The target was the bifunctional adenosylcobalamin biosynthesis protein of an unclassified Oleiphilus.

Target sequence: MKHLILGGVKSGKSRYAENSARTLSDKVAVVVTAEPLDEEMKARIARHIADRSAHWQTKEAPIDLAAALKQLDRDPSVEVVIVDCLTLWITNLLVKPKVSDRLAHYVAEFEKELKHFTKPLLLVSNETNMGIMPVDALSRRFCDETGRLHQRLAAAVDRVDLIVAGLPVSVKP

Starting binder: SREKIREVFRLAEEYFDENGGNLTFEDFKKIARKVDPDMSDEEALFLLITFFHAVDNDDDLLDLFLQ

Folding the sequences together gives this model.
Amino acid sequence: MKHLILGGVKSGKSRYAENSARTLSDKVAVVVTAEPLDEEMKARIARHIADRSAHWQTKEAPIDLAAALKQLDRDPSVEVVIVDCLTLWITNLLVKPKVSDRLAHYVAEFEKELKHFTKPLLLVSNETNMGIMPVDALSRRFCDETGRLHQRLAAAVDRVDLIVAGLPVSVKP
Amino acid sequence: SREKIREVFRLAEEYFDENGGNLTFEDFKKIARKVDPDMSDEEALFLLITFFHAVDNDDDLLDLFLQ
Repeated sequence: MKHLILGGVKSGKSRYAENSARTLSDKVAVVVTAEPLDEEMKARIARHIADRSAHWQTKEAPIDLAAALKQLDRDPSVEVVIVDCLTLWITNLLVKPKVSDRLAHYVAEFEKELKHFTKPLLLVSNETNMGIMPVDALSRRFCDETGRLHQRLAAAVDRVDLIVAGLPVSVKP
Repeated sequence: SREKIREVFRLAEEYFDENGGNLTFEDFKKIARKVDPDMSDEEALFLLITFFHAVDNDDDLLDLFLQ
């Protein structure tokens, strides 16, 4: 089952995804799209996730999300995958000069892998398009790219929830 | 630098808390550029979304960035 979980800042969307995954299996891998500042921070982030959810793994994928998903789909020690989060992932693609011209490539490869992914998958992302459009070009592109992605994912996944104040609103049951 | 990023996140958290969780990209750019005047819009957006992600996951993750 593939599940898109949307919410605003401090909506509880990440906690909701974690609780949902925990009901499915204790063999969870979290794909972390945050780019660590250095190797020490990388290790601290990974340990923090593992400590918070006993025996959970981390996989870093700030750019190539499809490759990370392929690896986890084949890993017998992983039964459920959380991607945390798509908004940060899109940000990484937009702001890196060597990568930004190829944003469509990385997104298309992710959507292809999503289609073939065999394990339960929870996708966490920010809802960015319920308010006033930002005035600067970069923020507008960010909202545009995330909004287009969310629409395509909502059509492709089995369930969509919007998290408001820690509570799910079923958008696609 | 890590020290500059820590200071940006510290100031952003203070502003975020004082303003009821309201932190715009324009507000964040002003905060960030007090610490690093040469910060590009791309770097500022990256840091803002990273900050929001850290706040969403819990206070412990944000503390890791602040240390």

All structures and binding effects described here were computed, not observed.

Carrying Leu45Asp and Leu64Gly, the first candidate was probably a weaker binder than the starting baseline. Neither design had a reliably modelled binding position, so contacts could not explain the difference.

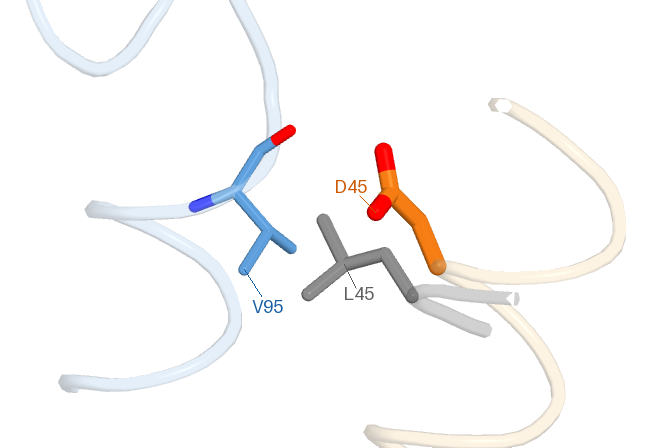
Leu45Asp near target Val95, with the old binder superimposed, the old side chain gray, the new one orange and the target blue. Throughout, dashed lines are the polar contacts of just the one model drawn; the discussion ignores those that don't recur across predictions.

The His53Trp variant was predicted to bind better and became the baseline. The binder now adopted a defined position, with the tryptophan on helix 3 lying against target Val32, Ala34, Ile45, Asp84 and Leu88 and hydrogen-bonding to Asp84. A large ring with one donor apparently suited this mostly nonpolar pocket.

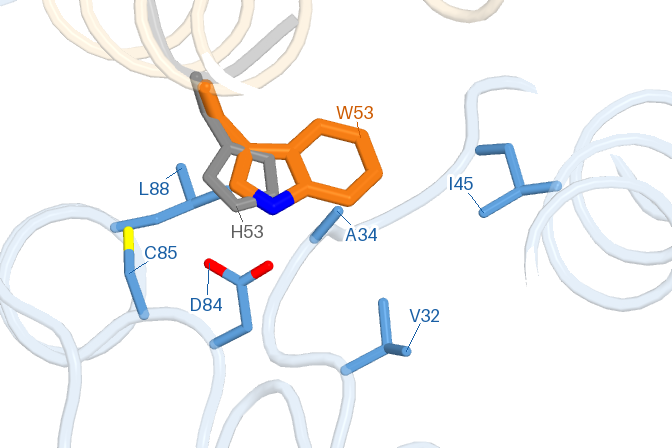
His53Trp with target Val32, Ala34, Ile45, Asp84 and Leu88.

Next came Asn57Gln with Leu64Glu, a pair that outperformed the baseline in predicted binding and was retained. The longer glutamine kept hydrogen bonds to target Arg52 and Asp84 and added Ser14. Glu64 exchanged packing against target Arg44, Ile45 and His48 for a backbone hydrogen bond to Arg44. Either mutation could have been responsible.

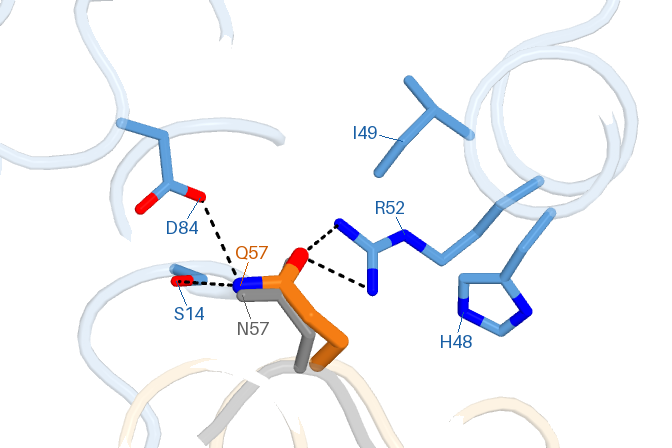
Asn57Gln with target Ser14, Arg52 and Asp84.

Glu42Tyr and Asp60Leu were evaluated together, and the candidate was expected to bind more weakly. Tyrosine met the same target residues as glutamate, Val95 and Leu138, while position 60 lost a marginal contact with target His48. Neither added hydrophobic group found a new partner.

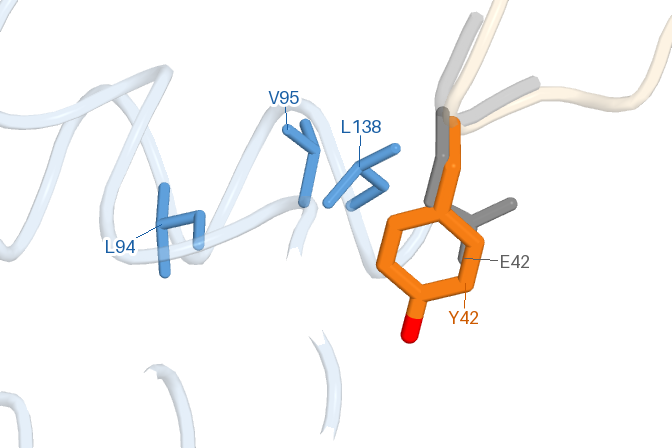
Glu42Tyr with target Val95 and Leu138.

When introduced, Asp56Tyr and Gln57Arg severely impaired predicted binding, leaving the binder's placement uncertain. Asp56 had bonded to the backbone of target Lys10 and formed a salt bridge with Lys13. Removing that acid while placing arginine near target Arg52 plausibly spoiled the charge match.

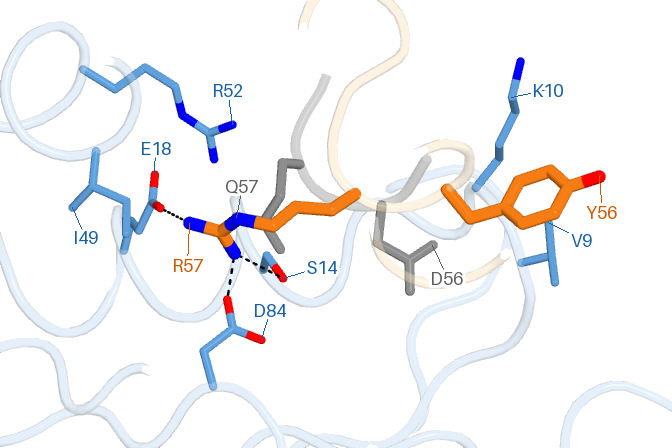
Asp56Tyr and Gln57Arg with target Lys10, Ser14, Arg52 and Asp84.

With Phe25Tyr and Phe52Tyr, the modelled binder held the target less firmly. Both rings kept their target partners, Ile132 and Val9 respectively, and Tyr25 added contact with Ser139 and a backbone hydrogen bond to Gly131. These contacts did not account for the decline.

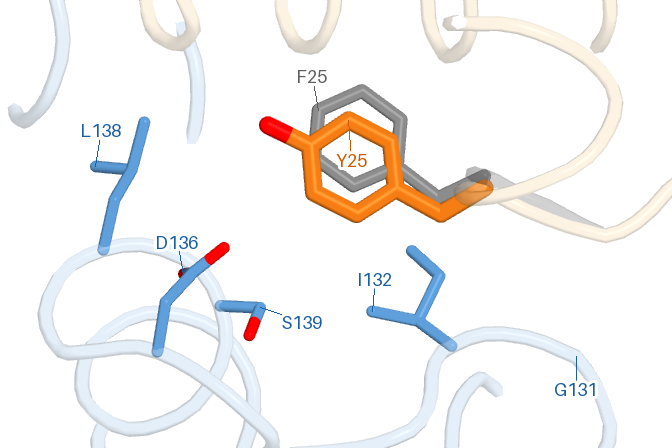
Phe25Tyr with target Gly131, Ile132 and Ser139.

Carrying Phe65Tyr, the binder was probably about as strong as the baseline, which stayed. This helix 4 ring shifted from target Met41 and Ile45 to Leu37, Asp38 and Met41, hydrogen-bonding to Asp38. The new bond may merely have offset contacts lost here and elsewhere.

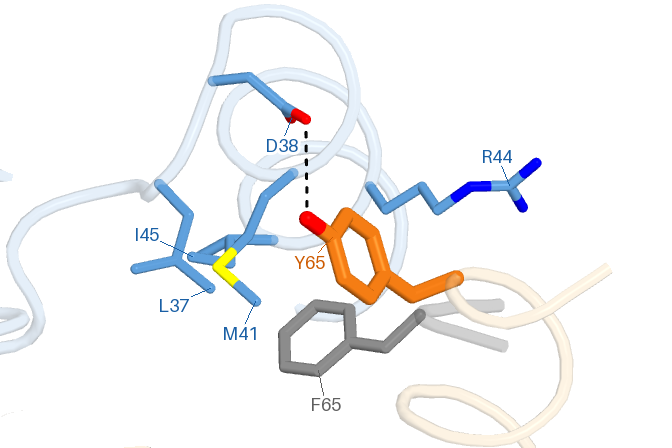
Phe65Tyr with target Leu37, Asp38, Met41 and Ile45.

The Phe46Tyr and Asp56Arg variant was predicted to bind far worse and had no dependable docked structure. Phe46 had rested against target Glu35, Leu37 and Val95, where a hydroxyl might not fit. Arginine reversed the charge facing target Lys13, so this second large loss without Asp56 suggested that the acid mattered, though neither candidate isolated it.

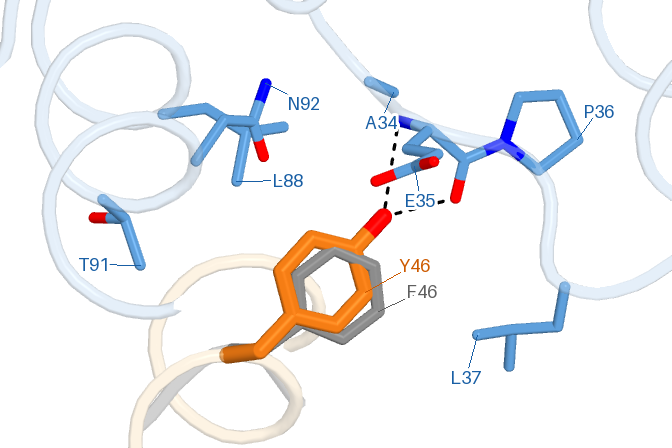
Phe46Tyr with target Glu35, Leu37 and Thr91.

The candidate with Ile49His and Leu61Phe surpassed the baseline in modelled binding and replaced it. Histidine gave up isoleucine's contacts with target Thr87 and Leu88, kept Thr91 and Phe142, and hydrogen-bonded to Thr91. The larger Phe61 reached target Ile45 as well as His48, plausibly covering more nonpolar surface.

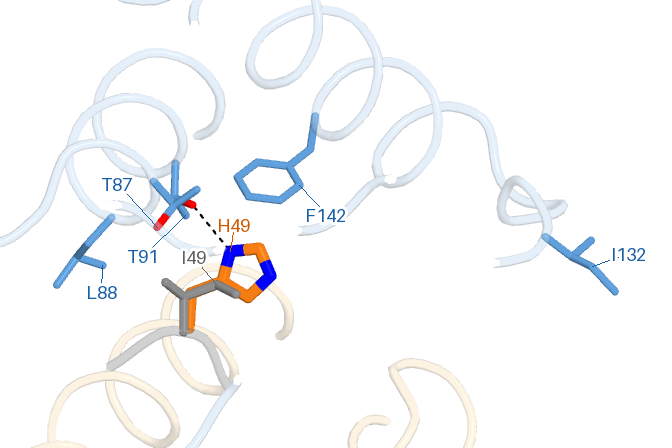
Ile49His with target Thr87, Leu88, Thr91 and Phe142.

Gln57Gly and Glu64Lys were evaluated next, and computed binding was weaker. Glycine forfeited hydrogen bonds to target His48 and Arg52, and is also a poor helix former. Lys64 kept the backbone bond to target Arg44 but brought a like charge near it, so both mutations had possible costs.

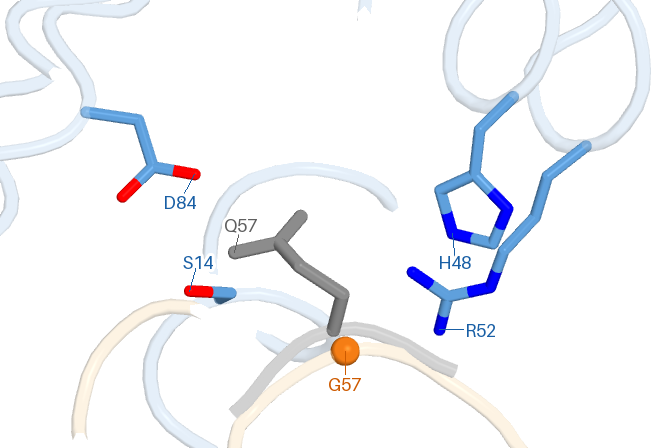
Gln57Gly with target His48 and Arg52.

Introduced alone, His49Met had little effect on predicted binding and was not adopted. Methionine touched target Thr91 and Phe142 as histidine had, without the hydrogen bond. Occupying this site therefore seemed more important than bonding to the threonine.

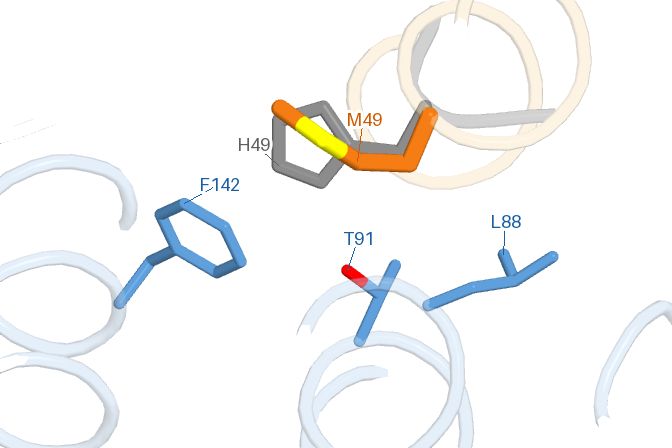
His49Met with target Thr91 and Phe142.

With Glu42Lys and Phe52Leu, the modelled binder held the target about as firmly, leaving the baseline unchanged. Lysine lay against target Val95 and Leu138 as glutamate had, suggesting that the carbon stem mattered more than the charge. Leucine preserved phenylalanine's nonpolar contact with target Val9.

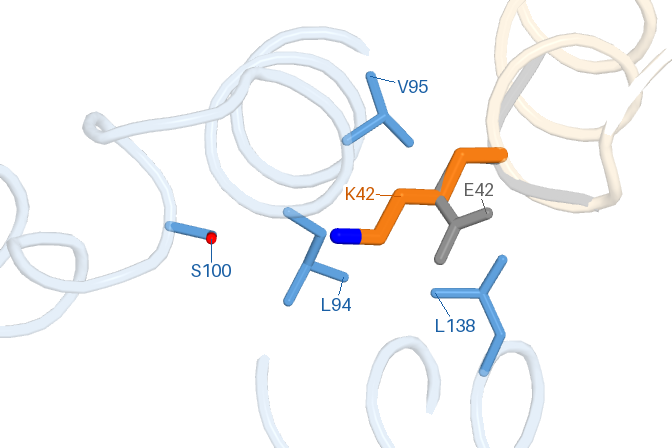
Glu42Lys with target Val95 and Leu138.

Carrying Arg2Ser and Ala54Met, the binder was probably stronger, and both mutations were kept. On helix 1, serine replaced salt bridges to target Asp38 and Glu40 with a hydrogen bond to Asp38, while binder Arg6 gained a salt bridge to that aspartate. Met54 reached target Met41, where alanine had made no lasting contact. The added packing may have helped, but it was not tested alone.

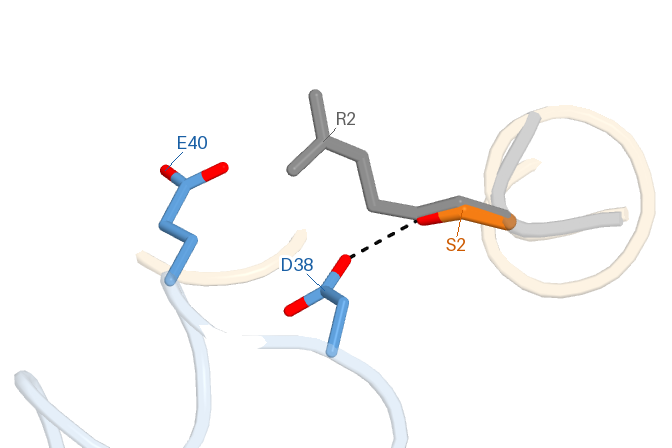
Arg2Ser with target Asp38 and Glu40.

The Phe9Asn and Trp53Leu variant was expected to bind much worse, and its position on the target became unresolved. Asparagine removed the ring that had covered target Leu37. Leucine could neither match tryptophan's bulk nor donate its hydrogen bond to the target's Asp84 backbone, consistent with Trp53 acting as an anchor.

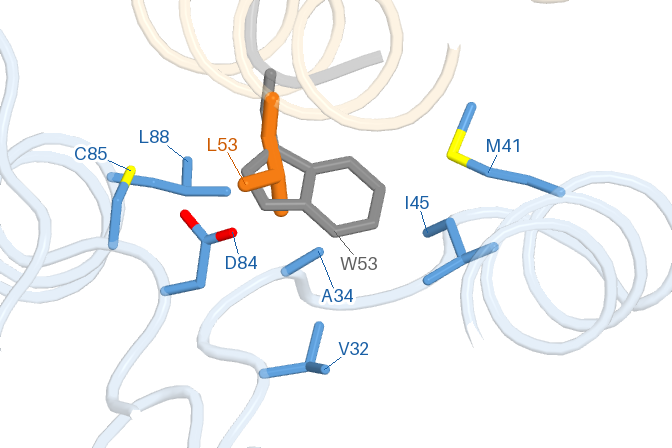
Trp53Leu with target Val32, Ala34, Ile45, Asp84 and Leu88.

Then came Gln57Glu with Phe61Ile, which fell short of the baseline in predicted binding. Glutamate traded the hydrogen bond to target His48 for one to Ser14, but sat near the acidic Glu18 and Asp84. Isoleucine kept target His48 while losing Arg44 and Ile45. Repulsion and reduced packing were both plausible causes.

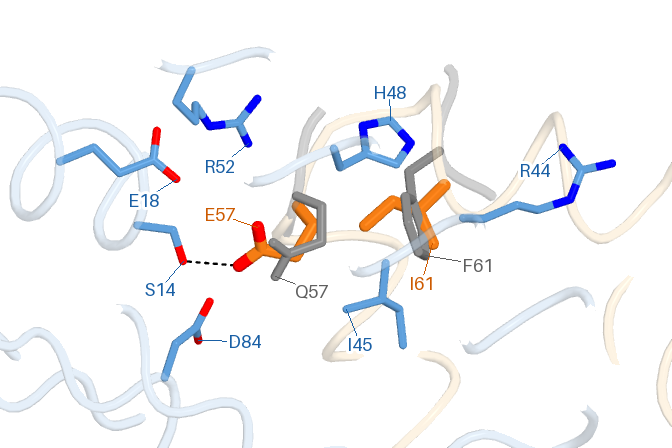
Gln57Glu and Phe61Ile with target Glu18, Arg44, Ile45, His48 and Asp84.

Leu45Lys and Phe52Val were evaluated together, and the candidate was computed to bind far more weakly. Lysine hydrogen-bonded to target Ser139 and still touched Leu138, but abandoned Thr91 and Val95, a patch probably better served by leucine. Val52 still met target Val9, yet binder Phe16 lost Val9 and Lys10, and Trp53 lost its hydrogen bond.

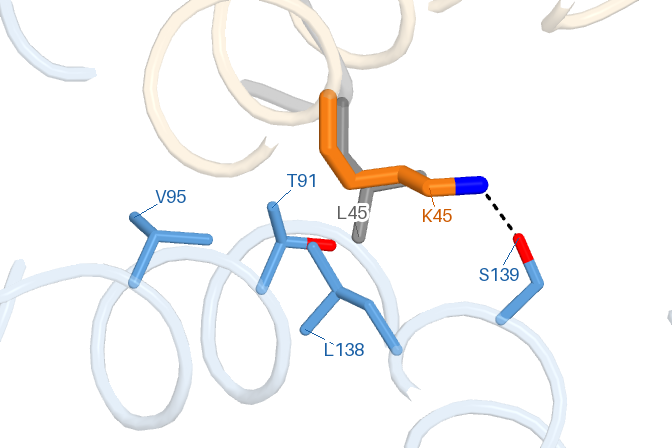
Leu45Lys with target Thr91, Val95, Leu138 and Ser139.

When introduced, Val55Ile and Gln57Asp impaired predicted binding. Isoleucine added target Val9 and a backbone hydrogen bond to its existing contact with Lys10. The short aspartate, however, lost target His48 and only grazed Lys10, Ser14 and Arg15, and Trp53's hydrogen bond again disappeared. These losses may have outweighed the gains.

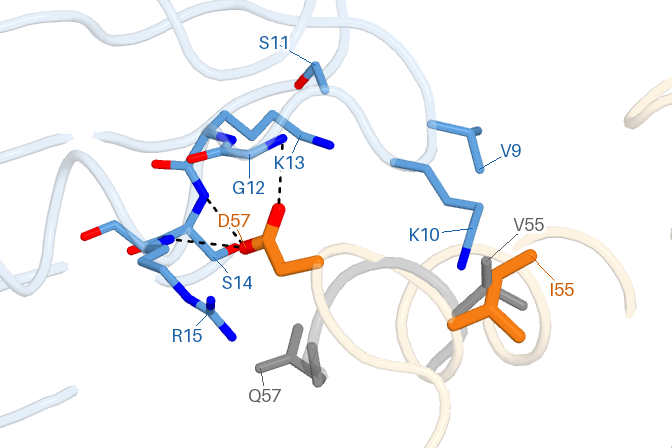
Val55Ile and Gln57Asp with target Val9, Lys10, Ser14 and Arg15, the old binder superimposed.

With Phe16His and Phe25Asn, the modelled binder held the target less firmly. His16 no longer engaged target Val9 and Lys10, while Asn25 on helix 2 left target Asp136 and merely brushed Pro134 and Ser139. The smaller, polar side chains apparently could not replace the phenyl rings.

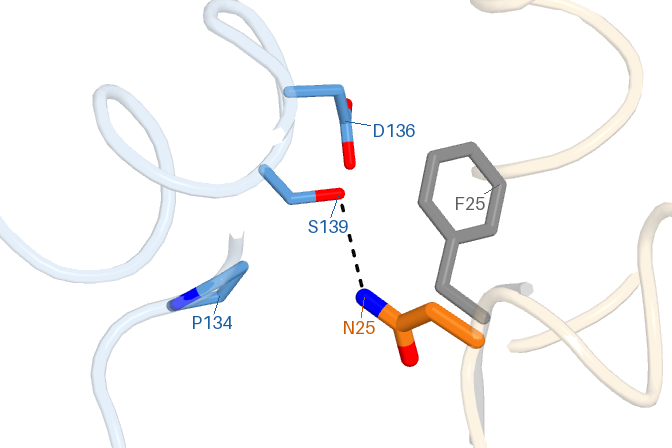
Phe25Asn with target Pro134, Asp136 and Ser139.

The best design was therefore the baseline carrying Arg2Ser, Ile49His, His53Trp, Ala54Met, Asn57Gln, Leu61Phe and Leu64Glu. It was predicted to bind far better than the starting binder, through a confidently modelled interface.

Final binder: SSEKIREVFRLAEEYFDENGGNLTFEDFKKIARKVDPDMSDEEALFLLHTFFWMVDQDDDFLDEFLQ

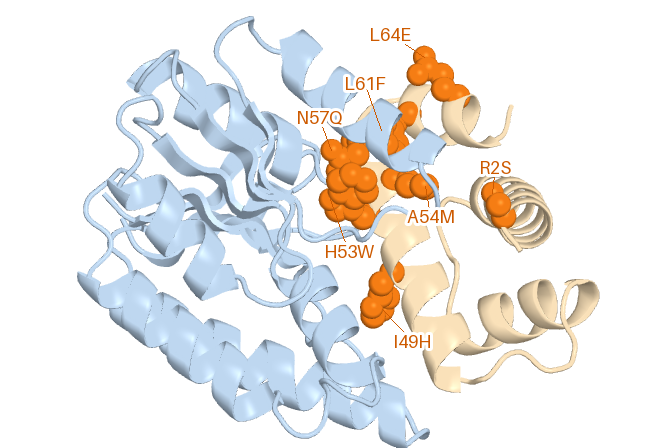
The final complex, with the target pale blue, the binder pale orange and side chains differing from the start as orange spheres.

The predictions favored an interface centered on binder helix 3, with Trp53, the only mutation that helped in isolation, filling the pocket of target Val32, Ala34, Ile45, Asp84 and Leu88. Around it they favored nonpolar side chains: Leu45 and Phe46 by target Val95, Met54 by Met41, phenylalanine or leucine at 52 by Val9, and Phe61 by Ile45 and His48. Binder Phe9, Phe16 and Phe25 extended the packing. Position 49 accepted histidine or methionine, 65 either phenylalanine or tyrosine, and 42 either charge.

Among polar contacts, the models favored Asp56 facing target Lys13 and the Lys10 backbone, a neutral Gln57 reaching His48, Glu64 pairing with Arg44, and Arg6 with Asp38 and Glu40. With the caveat that most mutations came in pairs, they argued against removing the acid at 56, putting a charge or glycine at 57, charging position 45, shrinking Trp53, or making the contacting phenylalanines at 9, 16, 25 and 46 more polar.